Side-chain swaps in a minibinder against a Novosphingobium transcriptional family protein

The target was a transcriptional family protein from Novosphingobium sp. Rr 2-17, possibly a single domain of it.

Target sequence: MVVPLEVTTLIGRLSARATNEAQSSVISDLGANEVDILAALASRGAPFRAKPSEVAGWSGVTGAAITARVDRLEARGLVERIIDSEDRRIRWISLTSAGIDLLRSQALALTERPLFADIQKLTKKESAALCAILRKLV

Starting binder sequence: SLIKKFLKKLEKYFDDDEMKEIKKELAKIVDKVSDDKEKFAEDLTKLLRKYGVEGDNMYIIVMGFLDMIDTPEGRKIIKDYVKN

Predicted complex (target, then binder):
């Protein structure tokens, strides 16, 4: 059984590893926060859209911070705001074709990052258990 | 190749029985694909959700397949893969 100090040390080492590997594979001038929003939209599956409140919840930032980031992504043509066809009060943040193209290149490159590749070596059961445990701690 | 590495990593997400069924259903989606990549992505999302794929795994798998079907070469590799 791993003691609390060892757990916090290991998390710190994994966090540092993740950060270093992400920096070495940056392929655009987007900030990490903006890439996180694009990834969150993609994680919803096609048609790659979410409400602003959902994106904020996934990203862990305020509604104002989300609005500013979405504005910048929209200005770059990577997302668009869409009014729902059936309920005009619902507003979607949706990936554009350009946003999808960016994420396609990122997704394949991501699988080649050493930490990500090591996590992918875990069994399905191990991955699910690890994720559940980490969710308790955040 | 990068495509074959991706397909190999994909098999880690599923057991052998699941992967056999996924290949069977994926073959139908690939056979029906026209130039409508949005329809392909939607069909693929539904298939993956059926087998419990969520979150970052959904992102990686769907985007990986979208990248592969973007060329005739990638489409051929996928078609050969689902037949085996």
């Amino acid at each position: 059984m791993v003691v609390p100090l060892e757990v916090t040390t290991l998390i710190g080492r994994l966090s540092a590893r993740a950060t270093n590997e992400a920096q070495s594979s940056v392929i655009s001038d987007l900030g990490a926060n903006e890439v996180d929003i694009l990834a969150a939209l993609a994680s919803r599956g096609a048609p790659f859209r979410a409400k602003p409140s959902e994106v904020a919840g996934w990203s862990g930032v305020t509604g104002a911070a989300i609005t500013a980031r979405v504005d910048r992504l929209e200005a770059r043509g990577l997302v668009e705001r869409i009014i729902d066809s059936e309920d005009r009060r619902i507003r979607w943040i949706s990936l554009t074709s350009a946003g999808i193209d960016l994420l396609r290149s990122q997704a394949l490159a991501l699988t080649e990052r050493p930490l990500f590749a090591d996590i992918q070596k875990l069994t399905k059961k191990e991955s699910a258990a690890l994720c559940a445990i980490l969710r308790k701690l955040v | 190749s990068l495509i074959k590495k991706f397909l190999k990593k994909l098999e880690k997400y599923f057991d052998d029985d699941e992967m056999k069924e996924i290949k069977k259903e994926l073959a139908k989606i690939v056979d029906k694909v026209s130039d409508d990549k949005e329809k392909f992505a939607e069909d693929l999302t539904k298939l993956l959700r059926k087998y419990g794929v969520e979150g970052d795994n959904m992102y990686i798998i769907v985007m990986g397949f979208l990248d592969m079907i973007d060329t005739p070469e990638g489409r051929k590799i996928i078609k050969d893969y689902v037949k085996n």

Every structure here was computed, and every effect on binding came from a prediction model's scoring of the interface, not from measurement.

The first mutant, D56Q, left predicted binding about the same. In the binder's fourth helix, Asp56 had only grazed target Ser43 and Trp58, and the neutral glutamine grazed just Ser43. Such a peripheral side chain apparently had little to lose by giving up its charge. The starting design remained the baseline.

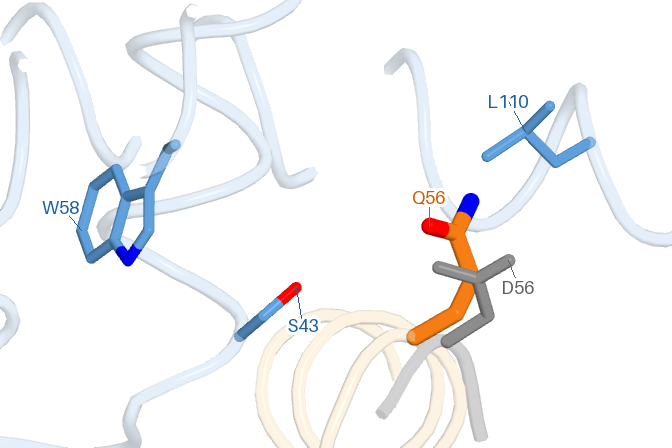
D56Q near target Ser43, Trp58 and Leu110, with the old side chain in gray, the new one in orange and target residues in blue. Each close-up shows one of several predicted models, with close polar atoms joined by dashes; some don't hold up in repeat predictions, and the text doesn't count them.

G55Q was far less likely to bind, by the model. Gly55, in the loop before the binder's fourth helix, had made a backbone hydrogen bond to target Ser43, and the mutant could not be placed on the target with confidence. Glycine allows close approaches and backbone angles that other residues resist, so the loop may have needed either freedom. The swap was dropped.

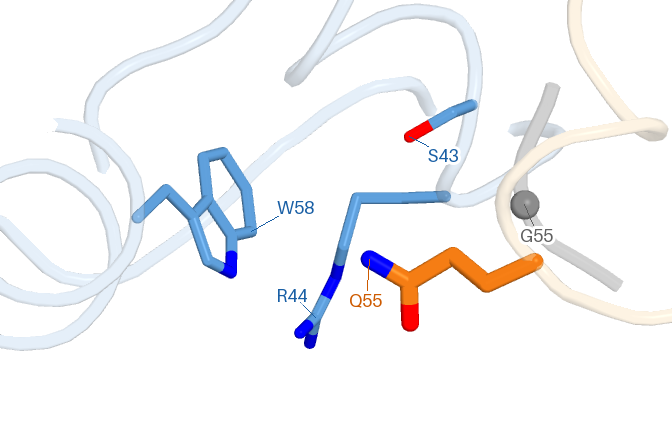
G55Q with target Ser43, Arg44 and Trp58.

I60L was about level with the baseline by the score. Ile60, in the fourth helix, had rested against target Leu110 and Phe116, and leucine kept both while also reaching Ala107 and Thr111. This greasy patch seemed to accept either isomer, and the extra contacts brought no clear benefit. Isoleucine stayed.

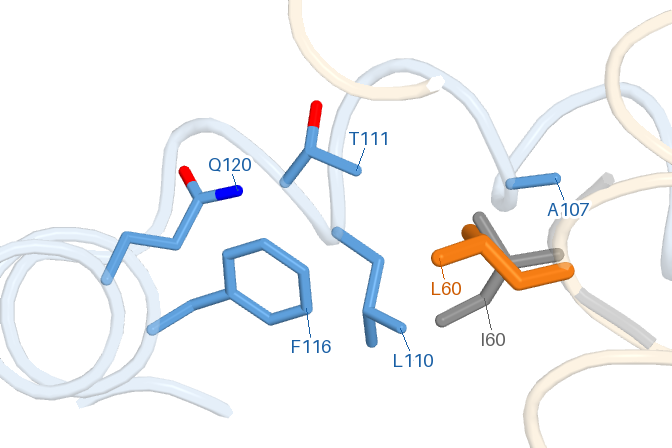
I60L among target Ala107, Leu110, Thr111, Phe116 and Gln120.

With E18K/A41Y/L66I, predicted binding was much weaker. In the baseline, binder Glu18 had formed a salt bridge with target Lys124, Ala41 had sat against target Phe48, and Leu66 had lain along target Arg104. No reliable arrangement emerged for the mutant. Charge reversal, crowding by tyrosine or the branching of isoleucine could each have contributed, and all three swaps were discarded.

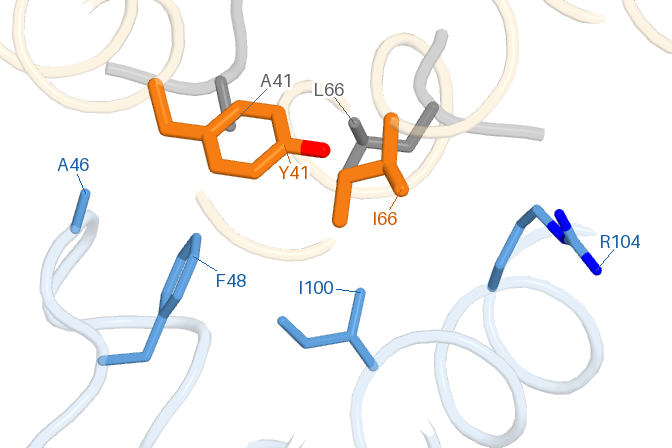
The L66I and A41Y swaps with target Ala46, Phe48, Ile100 and Arg104.

E42R made no real difference to predicted binding. Glu42, in the binder's third helix, had leaned on target Ala46, and arginine did the same. Alanine offers no charge to pair with, which probably explains why a reversal was tolerated. The baseline kept glutamate.

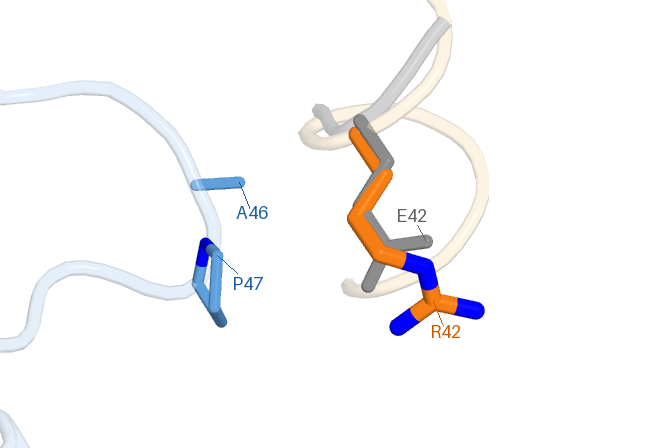
E42R beside target Ala46 and Pro47.

L2I was about as likely to bind as the baseline, by the model. Near the start of the binder's first helix, Leu2 had touched target Leu108 and Glu112, whereas isoleucine only brushed Leu108. Close packing here therefore seemed dispensable, though the swap offered no gain and was not kept.

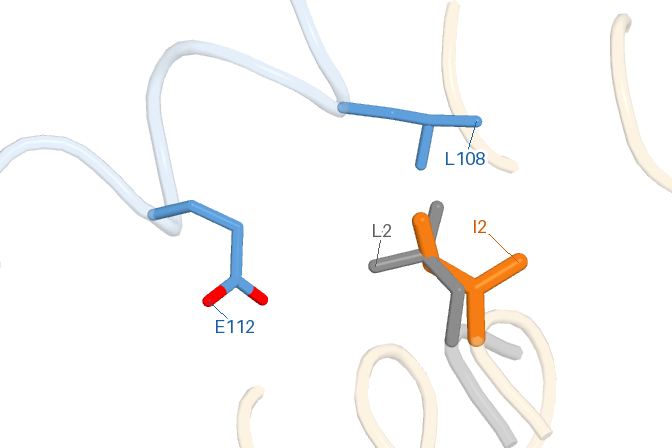
L2I next to target Leu108 and Glu112.

M63L was far inferior by the score. From the fourth helix, Met63 had reached into a largely hydrophobic pocket formed by target Ala42, Phe48, Ile100, Leu103, Arg104 and Ala107. Leucine retained only Phe48, Leu103 and Arg104. Both side chains are nonpolar, so the likely difference was shape: methionine is long and flexible, while leucine is shorter and forked. Methionine was retained.

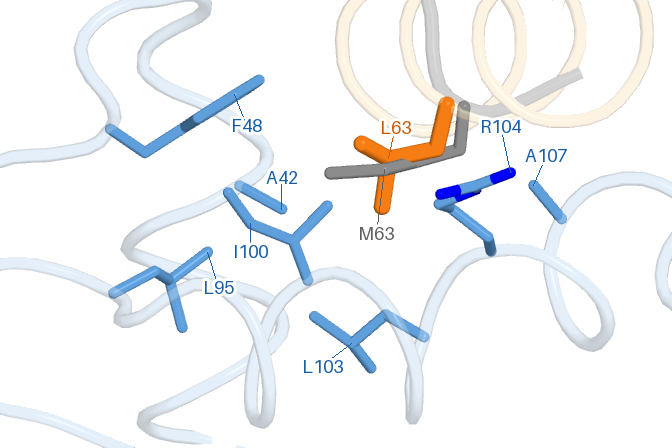
M63L with target Ala42, Phe48, Leu95, Ile100, Leu103, Arg104 and Ala107.

Y59E weakened predicted binding. Tyr59, a helical turn from Met63 on the binder, had spanned target Ala39, Ala42, Ser43, Leu103 and Ala107. Glutamate lost the last two, and the hydrogen bond from binder Gly55 to target Ser43 also disappeared. A broad ring presumably covered this mostly nonpolar surface better than a carboxylate, which is costly to remove from water. Tyrosine stayed.

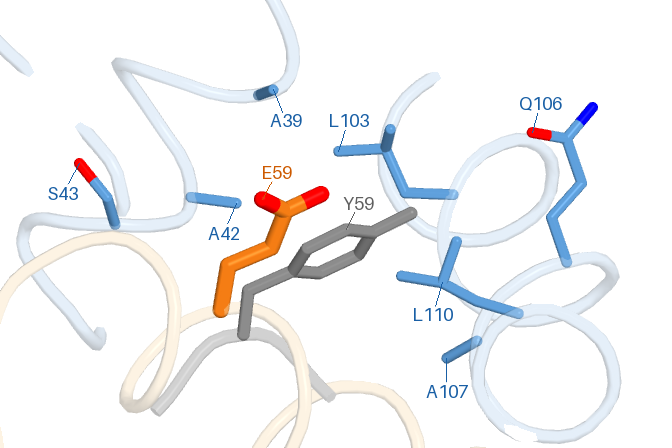
Y59E with target Ala39, Ala42, Ser43, Leu103, Gln106, Ala107 and Leu110.

K37P was more likely to bind, by the model. Lys37, in the binder's third helix, had held its positive charge close to target Arg104, while proline made no lasting contact with the target. Relief of that repulsion was a plausible cause, although proline might also have steadied the local backbone. Elsewhere, binder Lys9 gained a contact with target Gln120, and binder Tyr13 and Glu18 lost their links to target Lys124, which were evidently expendable. This mutant became the baseline.

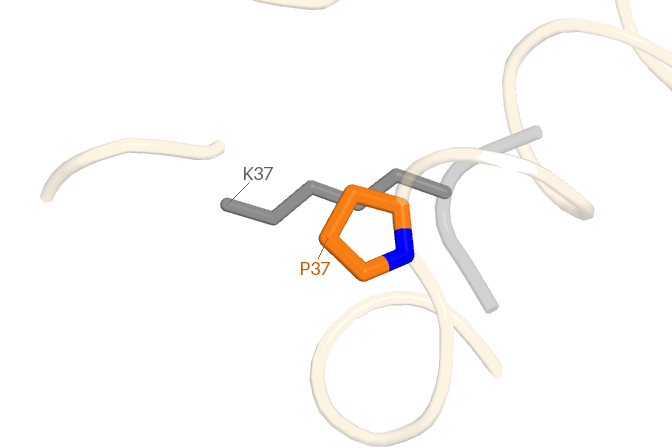
K37P, with no target residue close enough to be drawn.

On that background, K5R strengthened predicted binding. Lys5, in the binder's first helix, formed a salt bridge with target Glu112 in the baseline, and arginine preserved it. The contacts alone did not explain the gain, but arginine's longer reach and flat, multi-donor head may have suited the carboxylate better. The swap joined K37P in the baseline.

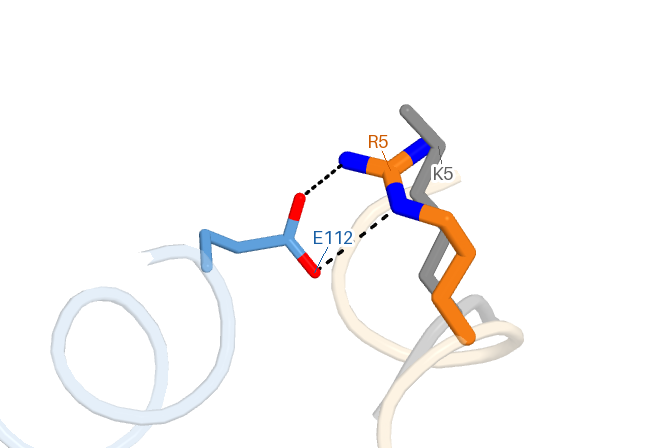
K5R facing target Glu112.

L2M/Y13M/D56G was superior by the score. Binder Met2 covered target Leu108 and Glu112 as leucine had, and neither tyrosine nor methionine at position 13 held a steady contact. Gly56 only skimmed target Ser43, giving up a hydrogen bond that Asp56 had made in this baseline. Nearby, binder Glu54 gained a salt bridge to target Arg135. Removing the neighboring aspartate may have helped that loop settle, but no single swap could be credited. All three were carried forward.

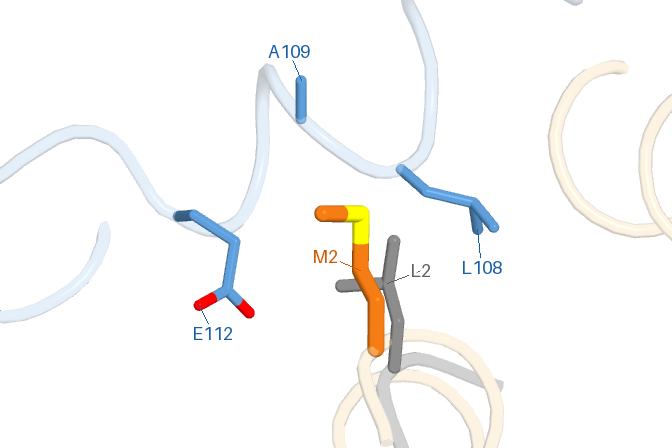
The L2M swap with target Leu108, Ala109 and Glu112.

For R5E/E42Q/L66F, predicted binding was much weaker. Binder Glu5 lost the bridge to target Glu112, and neighboring first-helix contacts with target Thr111, Glu112 and Gln120 fell away. Binder Gln42 still touched target Ala46, while Phe66 kept target Arg104 and added Phe48. Replacing an attractive charge with a repulsive one was the most obvious suspect, though the bulkier phenylalanine could not be excluded. The baseline was unchanged.

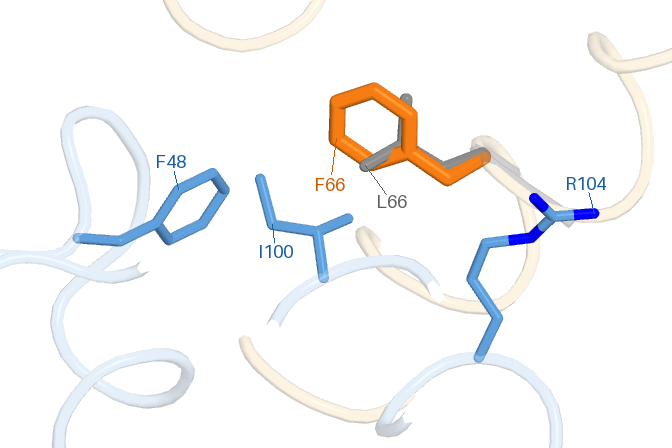
The L66F swap with target Phe48, Ile100 and Arg104.

T45Q/M63Q/D70W was far less likely to bind, by the model. Binder Thr45 had lain against target Gly45 and hydrogen-bonded to the backbone of Ala46, Met63 had filled its pocket, and Asp70 had paired with target Arg104. The mutant had no trustworthy placement. It lengthened a closely fitted side chain, put a polar amide at a greasy site and removed a complementary charge, any of which might have hurt. None of the swaps was kept.

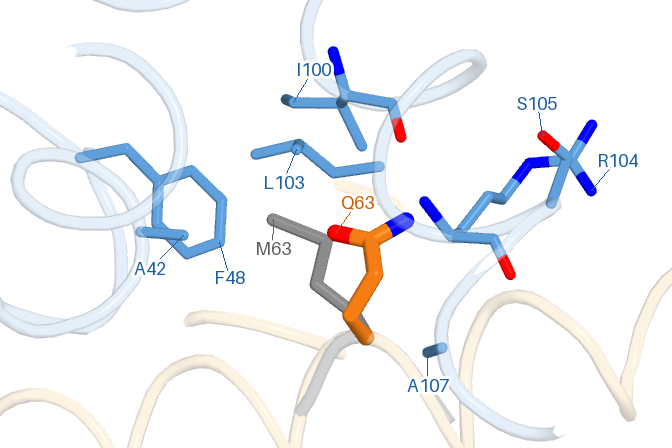
The M63Q swap, with the mutant laid onto the earlier design's pose, amid target Ala42, Phe48, Ile100, Leu103, Arg104, Ser105 and Ala107.

By the score, T45I/E54D/G64K was far inferior, and its position on the target was uncertain. Isoleucine removed the hydroxyl of binder Thr45 beside the target's Gly45 and Ala46 loop, and aspartate shortened the side chain that had reached target Arg135. Binder Gly64 had lain just within reach of target Ala107 and Leu108, where a long, charged lysine may not have fitted. These effects could not be separated, and the mutant was set aside.

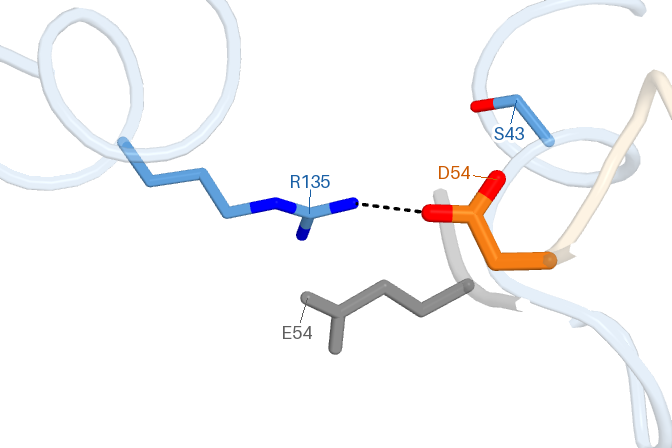
The E54D swap with target Ser43 and Arg135.

M63D made predicted binding much weaker. Binder Met63 had nestled among target Ala42, Phe48, Ile100, Leu103 and Arg104, but with aspartate the model found no convincing complex. A short, charged side chain would probably leave the pocket underfilled and be poorly solvated, even with Arg104 nearby. As with leucine, one swap here was enough for a large loss, and methionine stayed.

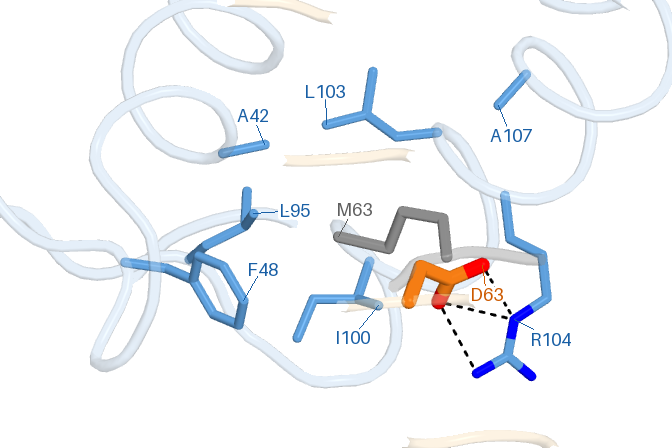
M63D with target Ala42, Phe48, Leu95, Ile100, Leu103, Arg104 and Ala107.

R5Y was much less likely to bind, by the model. Tyrosine gave up the salt bridge to target Glu112, settling instead against Leu108 and Thr111 and hydrogen-bonding to the latter. Binder Phe6 lost its contact with Thr111, and binder Lys9 lost both its bond to the Thr111 backbone and its own bridge to Glu112. The ring's new contacts apparently came at the expense of a more valuable network, so arginine remained.

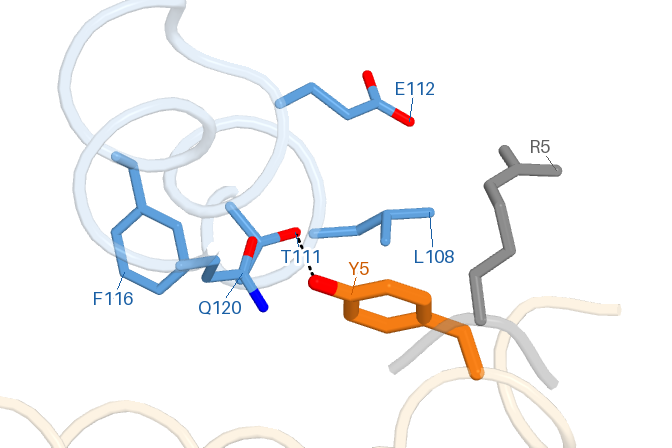
R5Y with target Leu108, Thr111, Glu112, Phe116 and Gln120.

R5W/F6W/E42Q was far inferior by the score. Like tyrosine, binder Trp5 traded target Glu112 for Leu108 and Thr111, and Lys9 again lost its two polar links. Binder Trp6 merely brushed Leu108, where phenylalanine had pressed against both Leu108 and Thr111. Binder Gln42 kept target Ala46, though the adjacent Ala41 left target Phe48. The resemblance to R5Y pointed toward position 5 without isolating it, and the baseline stood.

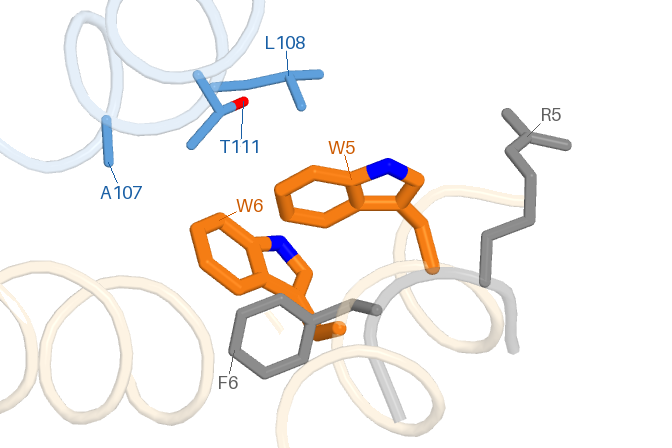
The F6W and R5W swaps, with the old binder laid onto the new pose, beside target Ala107, Leu108 and Thr111.

With Y59H/M63E/G64W, predicted binding was much weaker, and the model could not settle on a bound structure. In the baseline, binder Tyr59 and Met63 had covered adjoining nonpolar surfaces around target Ala42 and Leu103, with Gly64 just touching Ala107 and Leu108. A smaller polar ring, a buried charge and a very large side chain could all have disturbed this face. The loss agreed with the earlier single swaps at 59 and 63, and the mutant was discarded.

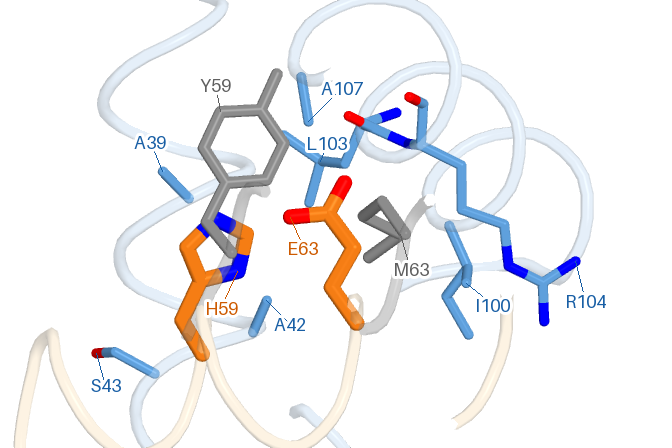
The M63E and Y59H swaps with target Ala39, Ala42, Ser43, Ile100, Leu103, Arg104 and Ala107.

The best design overall was therefore L2M/K5R/Y13M/K37P/D56G. It was far more likely to bind than the starting design, by the model, and its interface was predicted with confidence.

Final binder sequence: SMIKRFLKKLEKMFDDDEMKEIKKELAKIVDKVSDDPEKFAEDLTKLLRKYGVEGGNMYIIVMGFLDMIDTPEGRKIIKDYVKN

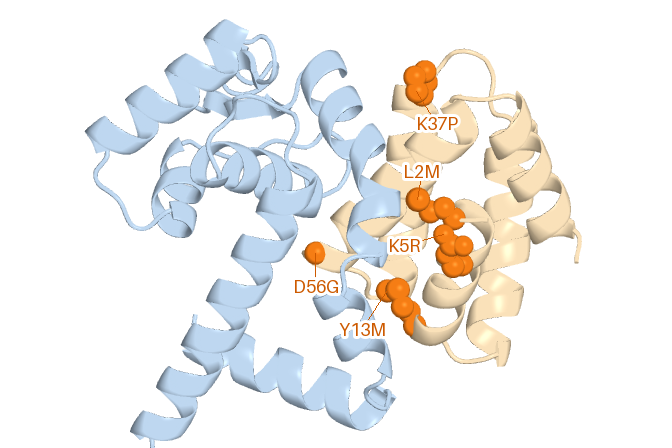
The whole final complex, with the target in pale blue, the binder in pale orange and side chains that differ from the start as orange spheres.

The predictions favored a hydrophobic core on the binder's fourth helix: a long, flexible methionine at 63 for the pocket around target Phe48, Ile100 and Leu103, a broad tyrosine at 59 over Ala39, Ala42 and Ser43, and isoleucine or leucine at 60 against Leu110. Acidic side chains at 59 or 63 were disfavored, as was even leucine at 63. The loop before this helix did better with glycine than glutamine at 55.

Around that core, the predictions favored complementary charges. Target Glu112 was best served by arginine at binder position 5, alongside Lys9, and an aromatic ring was a poor substitute. Target Arg104 was met by binder Asp67 and Asp70, with proline preferred to lysine at 37, and target Arg135 by binder Glu54. Those acidic residues were never changed singly, so the case for them rested mainly on their modelled contacts. Keeping Ala41, Thr45 and Gly64 small also looked prudent, though they were altered only in combinations. Binder positions 2, 42 and 56 were more forgiving. Added bulk was no guide to stronger predicted binding, and the things to avoid were a poor fit in the pocket, charge on the nonpolar face and broken salt bridges to target Glu112.